Designing a minibinder for RimI

A proline flanked by a histidine and an alanine marks one end of a site on RimI, the ribosomal protein S18 acetylase from Pseudomonadota. Beside it runs an alanine-rich helix, and our 65-residue minibinder lays two helices of its own across this surface. Every structure here is predicted, and the effect of each mutation is inferred from the modelled interface, not measured.

Target sequence: MPSIRPLRPADLPAVLAIQAANYPADLLEDHAFYANRLELAPEHCWAALDAEARLQGYLIAYPWDDGLPPVLGARLEQLPGAASTWFLHDCAVHPAAQGQGVAGRLYRHAKGQARRARLRQGRLVSLSNAIGYWQRHHYHPVPADAALEAKLAGYGAGACLMQRTLDTPDSDLAQNLQI

Starting binder: DERLRRLIAKHAQGYENLARLLAKILRLGGREREEQLEILGATAEALDEMARFSIAAYEAYARRR

Modelled complex:
């Protein structure tokens, strides 16, 4: 069973390796992106480790407002001041560790912290092949206007902004997580 | 072994994508020299981590006898 702790700067090379094994090249973000998010929201970024302290998975989230998601890969100078939304940016698991509930543990831990930080709503940008997965986590699509469509274009065809309240139970899904 | 084939494919994807990330650094504008060097170093360390992932996978499969 993986242990969960805050993500550290020293983990970032392993984060890049896990990202590279999980996403197509067009969605890759570089070290500077991850370092920026970890600097801005250290209490919302998590590592899952195996018994030998090797990184099995990671999760990047941060407080956000209810406006448009950031451009993929963008460096942020600061987080929005009136943040009430938990934005789940990225969660990925090492291929050799997939199918073992690691992503579910990361998500539950991170959501628990978001609730303790009094973030009232969760949002994420889902890739087209993951919409069903996030619907089982009680997310539902946000209707896109032109401004949102323009932002989503950078995430790839069929990408979808999704949202939920953070008070909704997650009762059905954690043991089936394979992201 | 289908699980092994998928694992090999994911590792191959990882190596290719990290190499592409390095190539992209050369074409990106708007980044300072220090940031470029930092990205290069972190990507090189990520390739080293990818190799460690591959060694761990090899050891797990080779251990079976």
């Amino acid at each position: 069973m993986p242990s969960i702790r805050p993500l550290r700067p020293a983990d970032l090379p392993a984060v890049l390796a896990i990202q590279a094994a999980n996403y197509p090249a067009d969605l890759l973000e570089d070290h500077a992106f991850y370092a920026n998010r970890l600097e801005l929201a250290p209490e919302h970024c998590w590592a899952a480790l195996d018994a030998e302290a090797r990184l099995q998975g990671y999760l990047i989230a941060y407080p956000w407002d209810d406006g448009l998601p950031p451009v993929l890969g963008a460096r942020l100078e600061q987080l929005p001041g009136a943040a009430s939304t938990w934005f789940l940016h990225d969660c990925a698991v090492h291929p050799a560790a997939q199918g073992q509930g690691v992503a579910g543990r990361l998500y539950r831990h991170a959501k628990g912290q978001a609730r303790r930080a009094r973030l009232r709503q969760g949002r994420l940008v889902s890739l087209s092949n993951a919409i069903g997965y996030w619907q089982r986590h009680h997310y539902h699509p946000v209707p896109a206007d032109a401004a949102l469509e323009a932002k989503l274009a950078g995430y790839g065809a069929g990408a979808c902004l999704m949202q939920r309240t953070l008070d909704t139970p997650d009762s059905d899904l954690a043991q089936n997580l394979q992201i | 072994d289908e699980r092994l084939r998928r694992l090999i494919a994911k590792h191959a994807q990882g190596y290719e994508n990290l190499a592409r990330l390095l190539a992209k650094i050369l074409r990106l504008g708007g980044r300072e020299r220090e940031e470029q060097l930092e990205i290069l170093g972190a990507t090189a360390e990520a390739l080293d981590e990818m190799a460690r992932f591959s060694i761990a996978a090899y050891e797990a499969y080779a251990r079976r006898r």

On binder helix 1, L7 and K10 rest against the target's proline, P95, while Q13 and N17 form hydrogen bonds to the target backbone between A20 and Y23. Binder helix 2 covers the target helix around P13 and A17. Each mutant is compared with the baseline, the best design so far.

1. K10E+R20E makes two basic residues on helix 1 acidic. K10 lies against target P95, and R20 just grazes target A25. Computed binding goes down, and the starting design remains the baseline. The mutant cannot be placed reliably. Glutamate may cover the proline less well than lysine's longer chain, but the two charge reversals cannot be judged separately.

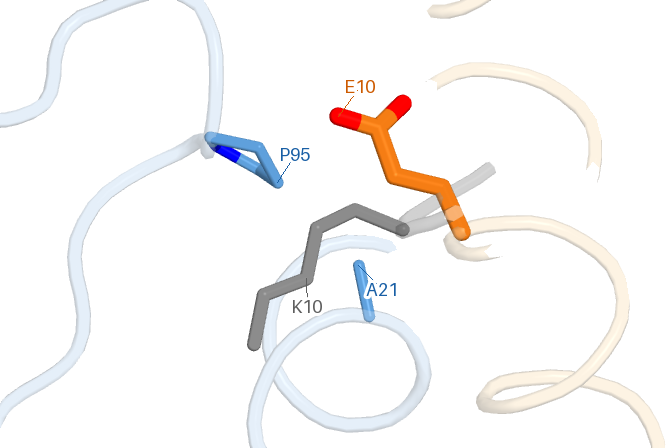
K10E is overlaid on the baseline pose near target A21 and P95, with the old side chain in gray, the new one in orange and target residues in blue. Each close-up shows one of several predicted models, with close polar atoms joined by dashes; only those that persist from model to model count as bonds in the text.

2. In L7I+K24Y+T43M, only L7 starts with steady contacts, against target P95 and A96. The combination is predicted to destabilize the complex and is dropped. No dependable structure emerges. Isoleucine branches closer to the backbone than leucine and may fit this patch less well, though either of the other mutations could be responsible.

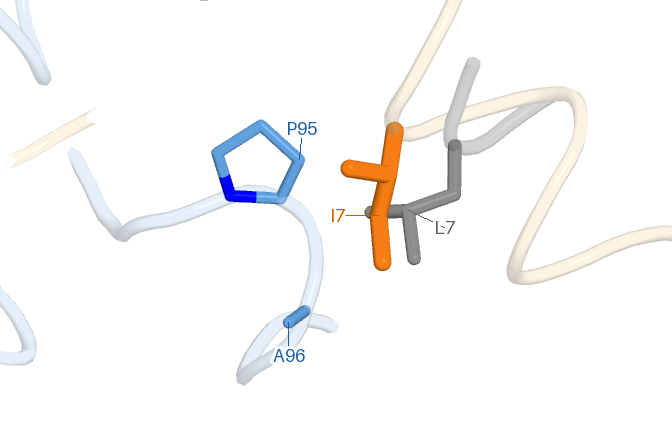
L7I is laid onto the baseline pose beside target P95 and A96.

3. Q13N+E35D shortens two side chains by one carbon each. Q13 hydrogen-bonds to the backbone of target A21 and Y23, while E35 only brushes target A32. The modelled interface deteriorates, so the baseline stands. The new geometry is uncertain, but asparagine plausibly falls short of backbone groups that glutamine can reach.

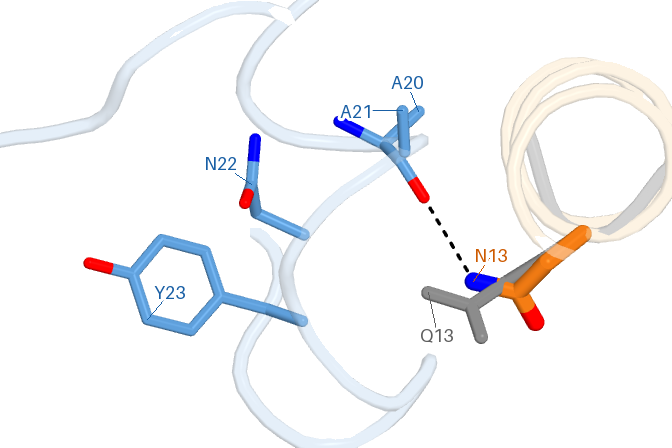
Q13N is shown with target A20, A21, N22 and Y23.

4. F53Y adds a hydroxyl to a helix 2 ring that sits against target A14, A17, I18 and H94. This mutant is predicted to bind more weakly and is set aside. Its position on the target is unresolved. In the baseline's arrangement the ring's surroundings are largely nonpolar, and a hydroxyl there may lack a hydrogen-bonding partner.

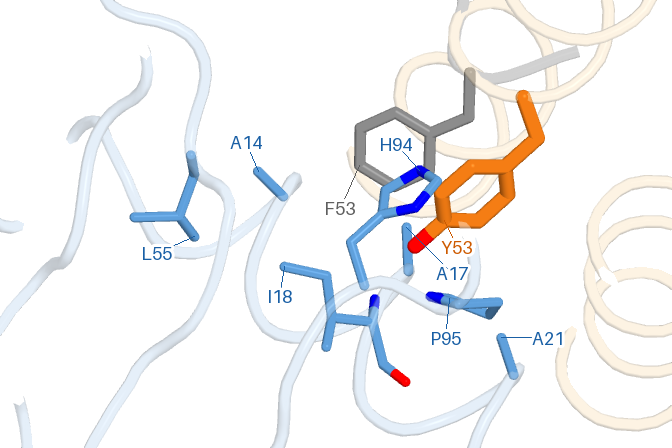
F53Y is superimposed on the baseline pose among target A14, A17, I18 and H94.

5. Q13H+L18V+A46L touches both helices. Q13 bonds to the target backbone, L18 leans on target A20, and A46 meets target P13 and L16. Computed binding falls, and none of the three is kept. With no trustworthy placement, the cause is open: leucine could crowd the target helix, valine could lose reach, or histidine could miss glutamine's hydrogen bonds.

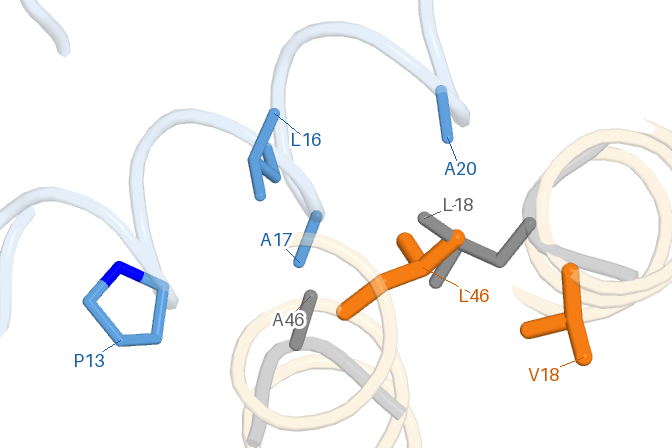
A46L and L18V are overlaid on the baseline pose with target P13, L16, A17 and A20.

6. Next is L7E+L21M+E45K. L7 covers target P95 and A96, L21 skims target E29 and D30, and E45 rests on target P13. The modelled interface improves, and this becomes the baseline. E7 keeps only a glancing contact with target A96, M21 settles against target L28, and K45 still meets P13. Flexible methionine finding a hydrophobic partner is one possible explanation, but the gain belongs to the set.

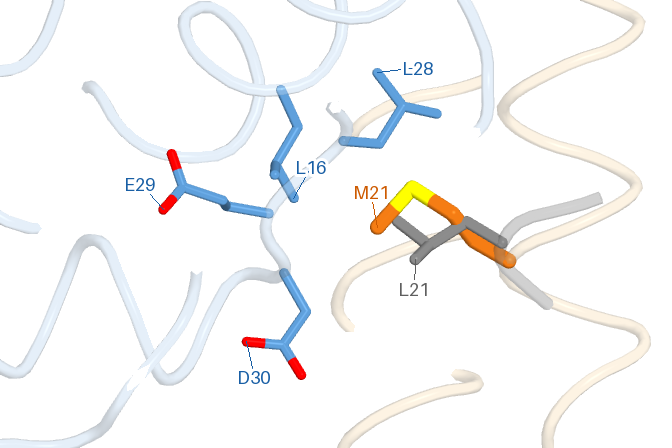
L21M is shown near target L16, L28, E29 and D30.

7. Q13A+G14M+R20M reworks helix 1. In the baseline, Q13 bonds to the backbone of target A21, G14 lightly touches target A20 and A21, and R20 lies on target A25. The mutant is predicted to bind far more weakly and is discarded. It has no well-defined binding mode. Alanine cannot make glutamine's side-chain hydrogen bond, and methionine may wedge apart helices that glycine lets approach closely.

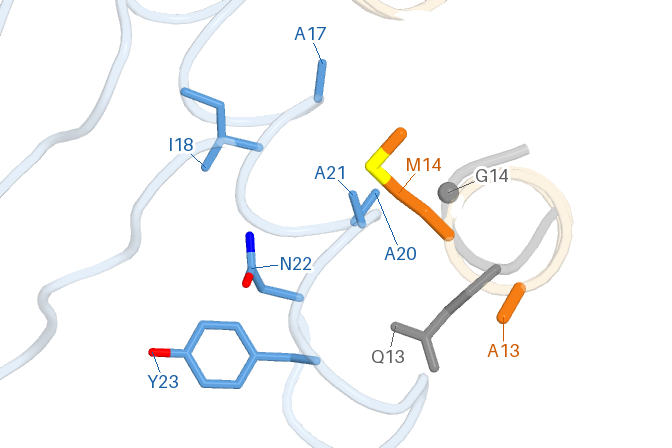
G14M and Q13A are laid onto the baseline pose beside target A17, A20, A21 and Y23.

8. K10Y replaces the helix 1 lysine lying against target P95. Computed binding goes up, and the tyrosine is carried forward. Y10 contacts the same proline, so the benefit probably comes from the quality of the contact. An aromatic face offers a proline ring a broad, rigid surface, a pairing common in proteins.

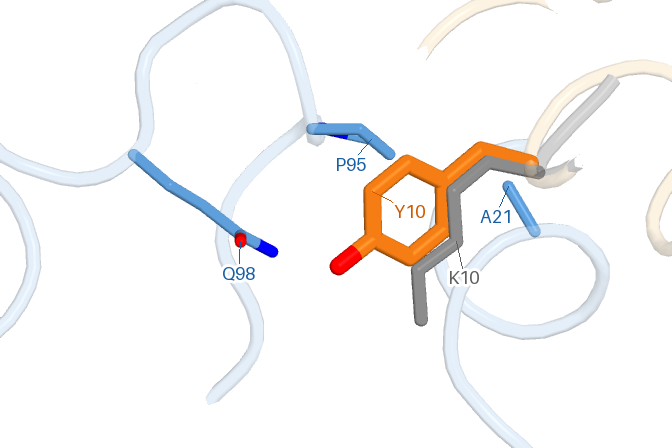
K10Y is shown with target A21, P95 and Q98.

9. M50Q+F53Y makes helix 2 more polar. M50 sits on target A17, and F53 touches target A17, I18 and H94. The pair is predicted to stabilize the complex and joins the baseline. The binder shifts: Q50 hydrogen-bonds to the backbone of target A14, lies against target H94 and bonds to it through its own backbone, while Y53 meets target R54, H94 and A96. Binder I39, A42 and T43 pick up target H31, P13 and L16, respectively, as binder L18, M21 and A42 let go of target A20, L28 and H31. F53Y alone fares worse in mutant 4, so Q50 may enable an arrangement with more polar surroundings for the tyrosine, although the baseline has also changed in between.

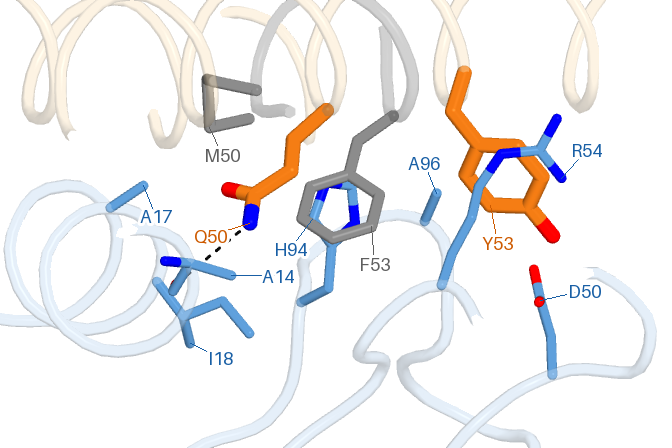
F53Y and M50Q are shown with target A14, A17, R54, H94 and A96, the earlier binder laid onto the new pose.

10. E7L restores the original leucine in place of a glutamate that now rests on target A96. The mutant is predicted to bind more tightly and takes over as the baseline. L7 reaches both P95 and A96 on the target, a nonpolar patch that likely suits it better than a carboxylate. This suggests that mutant 6 gains despite L7E.

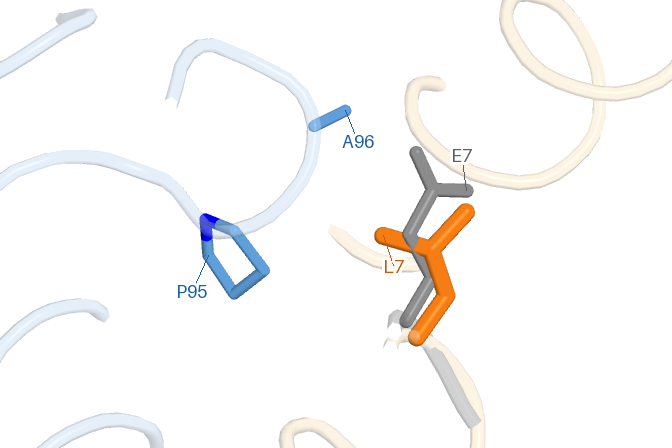
E7L is shown beside target P95 and A96.

11. A42E puts a longer, charged side chain where helix 2 touches target P13. Computed binding is essentially unchanged, and the baseline keeps its alanine. E42 meets the same proline, perhaps with its charged tip left in water, where it would neither help nor hinder much.

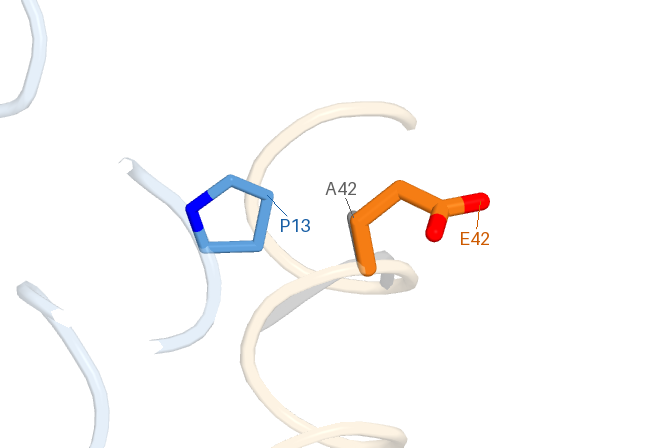
A42E is shown next to target P13.

12. T43I+A57S changes two helix 2 residues: T43 lies against target L16 and A17, and A57 barely reaches target A96. The modelled interface deteriorates sharply, and the pair is rejected. The prediction does not settle on a placement, so the contacts cannot tell us which mutation matters.

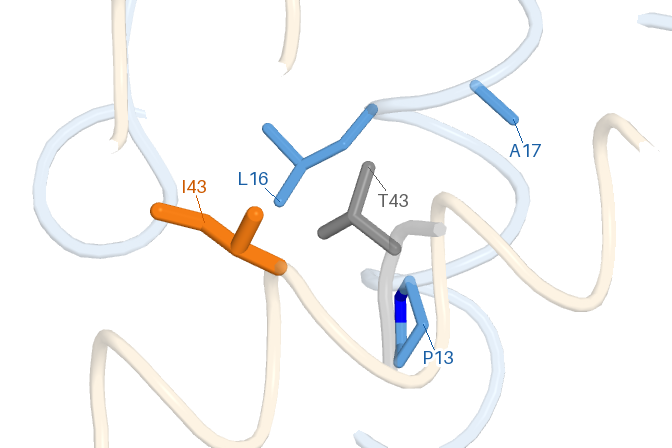
T43I from the double mutant is shown with target P13, L16 and A17.

13. T43I alone replaces the same threonine over target L16 and A17. Predicted binding holds about level, so T43 stays. I43 adds target P13 and binder H11 gains target P95, but binder Y10 loses target N22 and binder A46 loses P13, changes that may cancel. The comparison points to A57S as the damaging part of mutant 12, at least alongside I43. Serine is more polar and less helix-friendly than alanine, though A57's faint contact does not explain so large a drop.

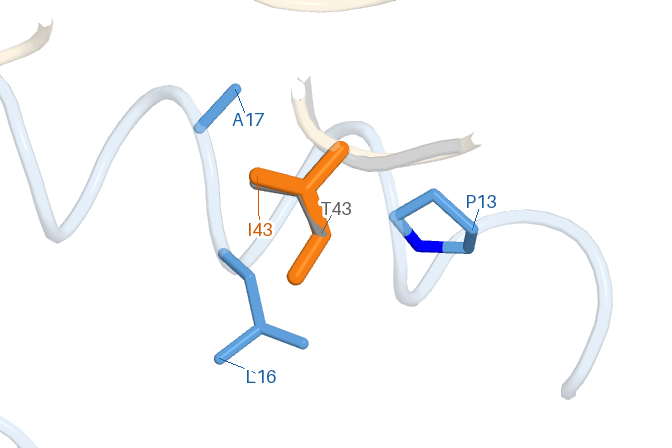
T43I as a single mutation is shown with target P13, L16 and A17.

14. L7I+G14I puts two isoleucines on helix 1, where L7 covers target P95 and A96 and G14 grazes target A20 and A21. This is predicted to destabilize the complex greatly, and the baseline is retained. No reliable arrangement is found. Both mutants that enlarge G14 fare very badly, which suggests a lack of room, but neither isolates it, and L7I also appears in the unfavorable mutant 2.

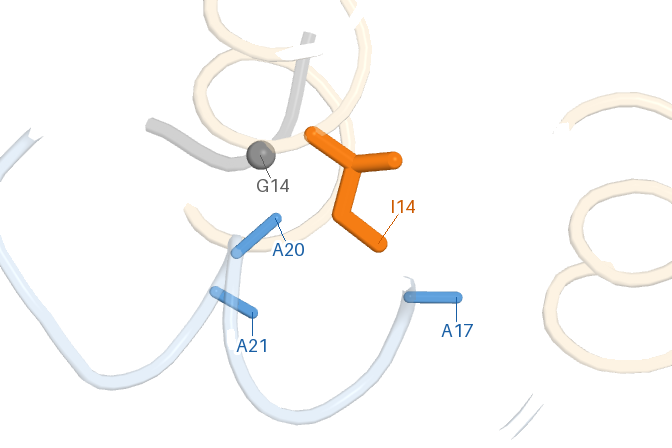
G14I is shown facing target A17, A20 and A21.

15. Y10K+T43I+A57S combines the original lysine with the pair from mutant 12. Y10 now lies against target N22, P95 and Q98 and hydrogen-bonds to Q98, T43 contacts target L16 and A17, and A57 skims target A96. Computed binding drops steeply, and the mutant is not kept. K10 retains only target P95, I43 has no steady partner, and S57 still just brushes A96. The binder shifts, regaining the older contacts of L18, M21 and A42 but losing those of L7 and I39. Removing the tyrosine probably loosens the hold around target P95, although T43I+A57S is already very unfavorable without that change.

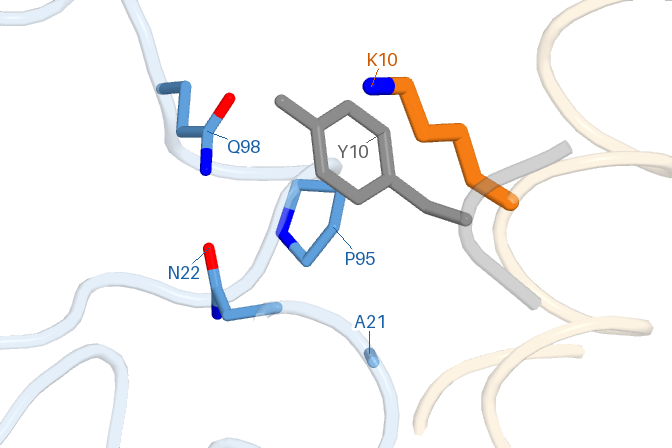
Y10K is shown with target A21, N22, P95 and Q98.

The best design is mutant 10, which carries K10Y+L21M+E45K+M50Q+F53Y and is predicted to bind far more tightly than the starting binder.

Final binder: DERLRRLIAYHAQGYENLARMLAKILRLGGREREEQLEILGATAKALDEQARYSIAAYEAYARRR

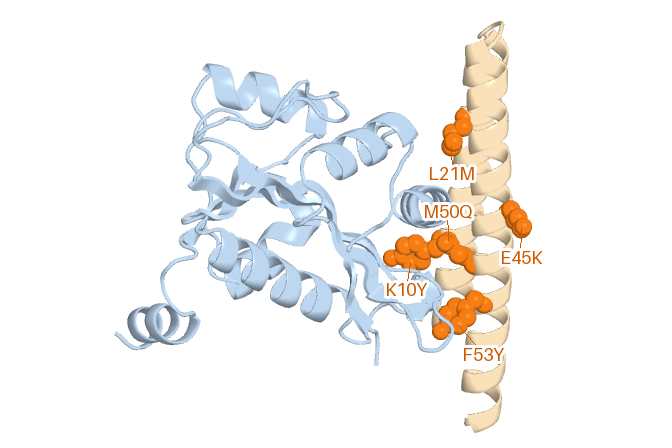
The final complex is shown with the target in pale blue, the binder in pale orange and the side chains that differ from the start as orange spheres.

The predictions favor a binder that covers target P95 and A96 with leucine at position 7 and adds tyrosine at position 10, against P95 and within hydrogen-bonding reach of target Q98. Single mutations support both choices. Further along helix 1, Q13 and N17 supply amides that bond to the target backbone, though N17 is never varied and Q13 never alone.

On helix 2, the models prefer glutamine at 50 together with tyrosine at 53, gathered around target H94. Binder T43, A46 and L47 cover the target helix from P13 to A17. Glutamate at 42 and isoleucine at 43 are each tolerated without predicted gain. M21 and K45 make no steady contact in the final complex, so their individual value is uncertain.

The predictions argue against glutamate at binder position 7, lysine at 10, and tyrosine at 53 without its glutamine partner. More tentatively, since these changes come only in combinations, they disfavor isoleucine at 7, replacing Q13, bulk at 14 and serine at 57.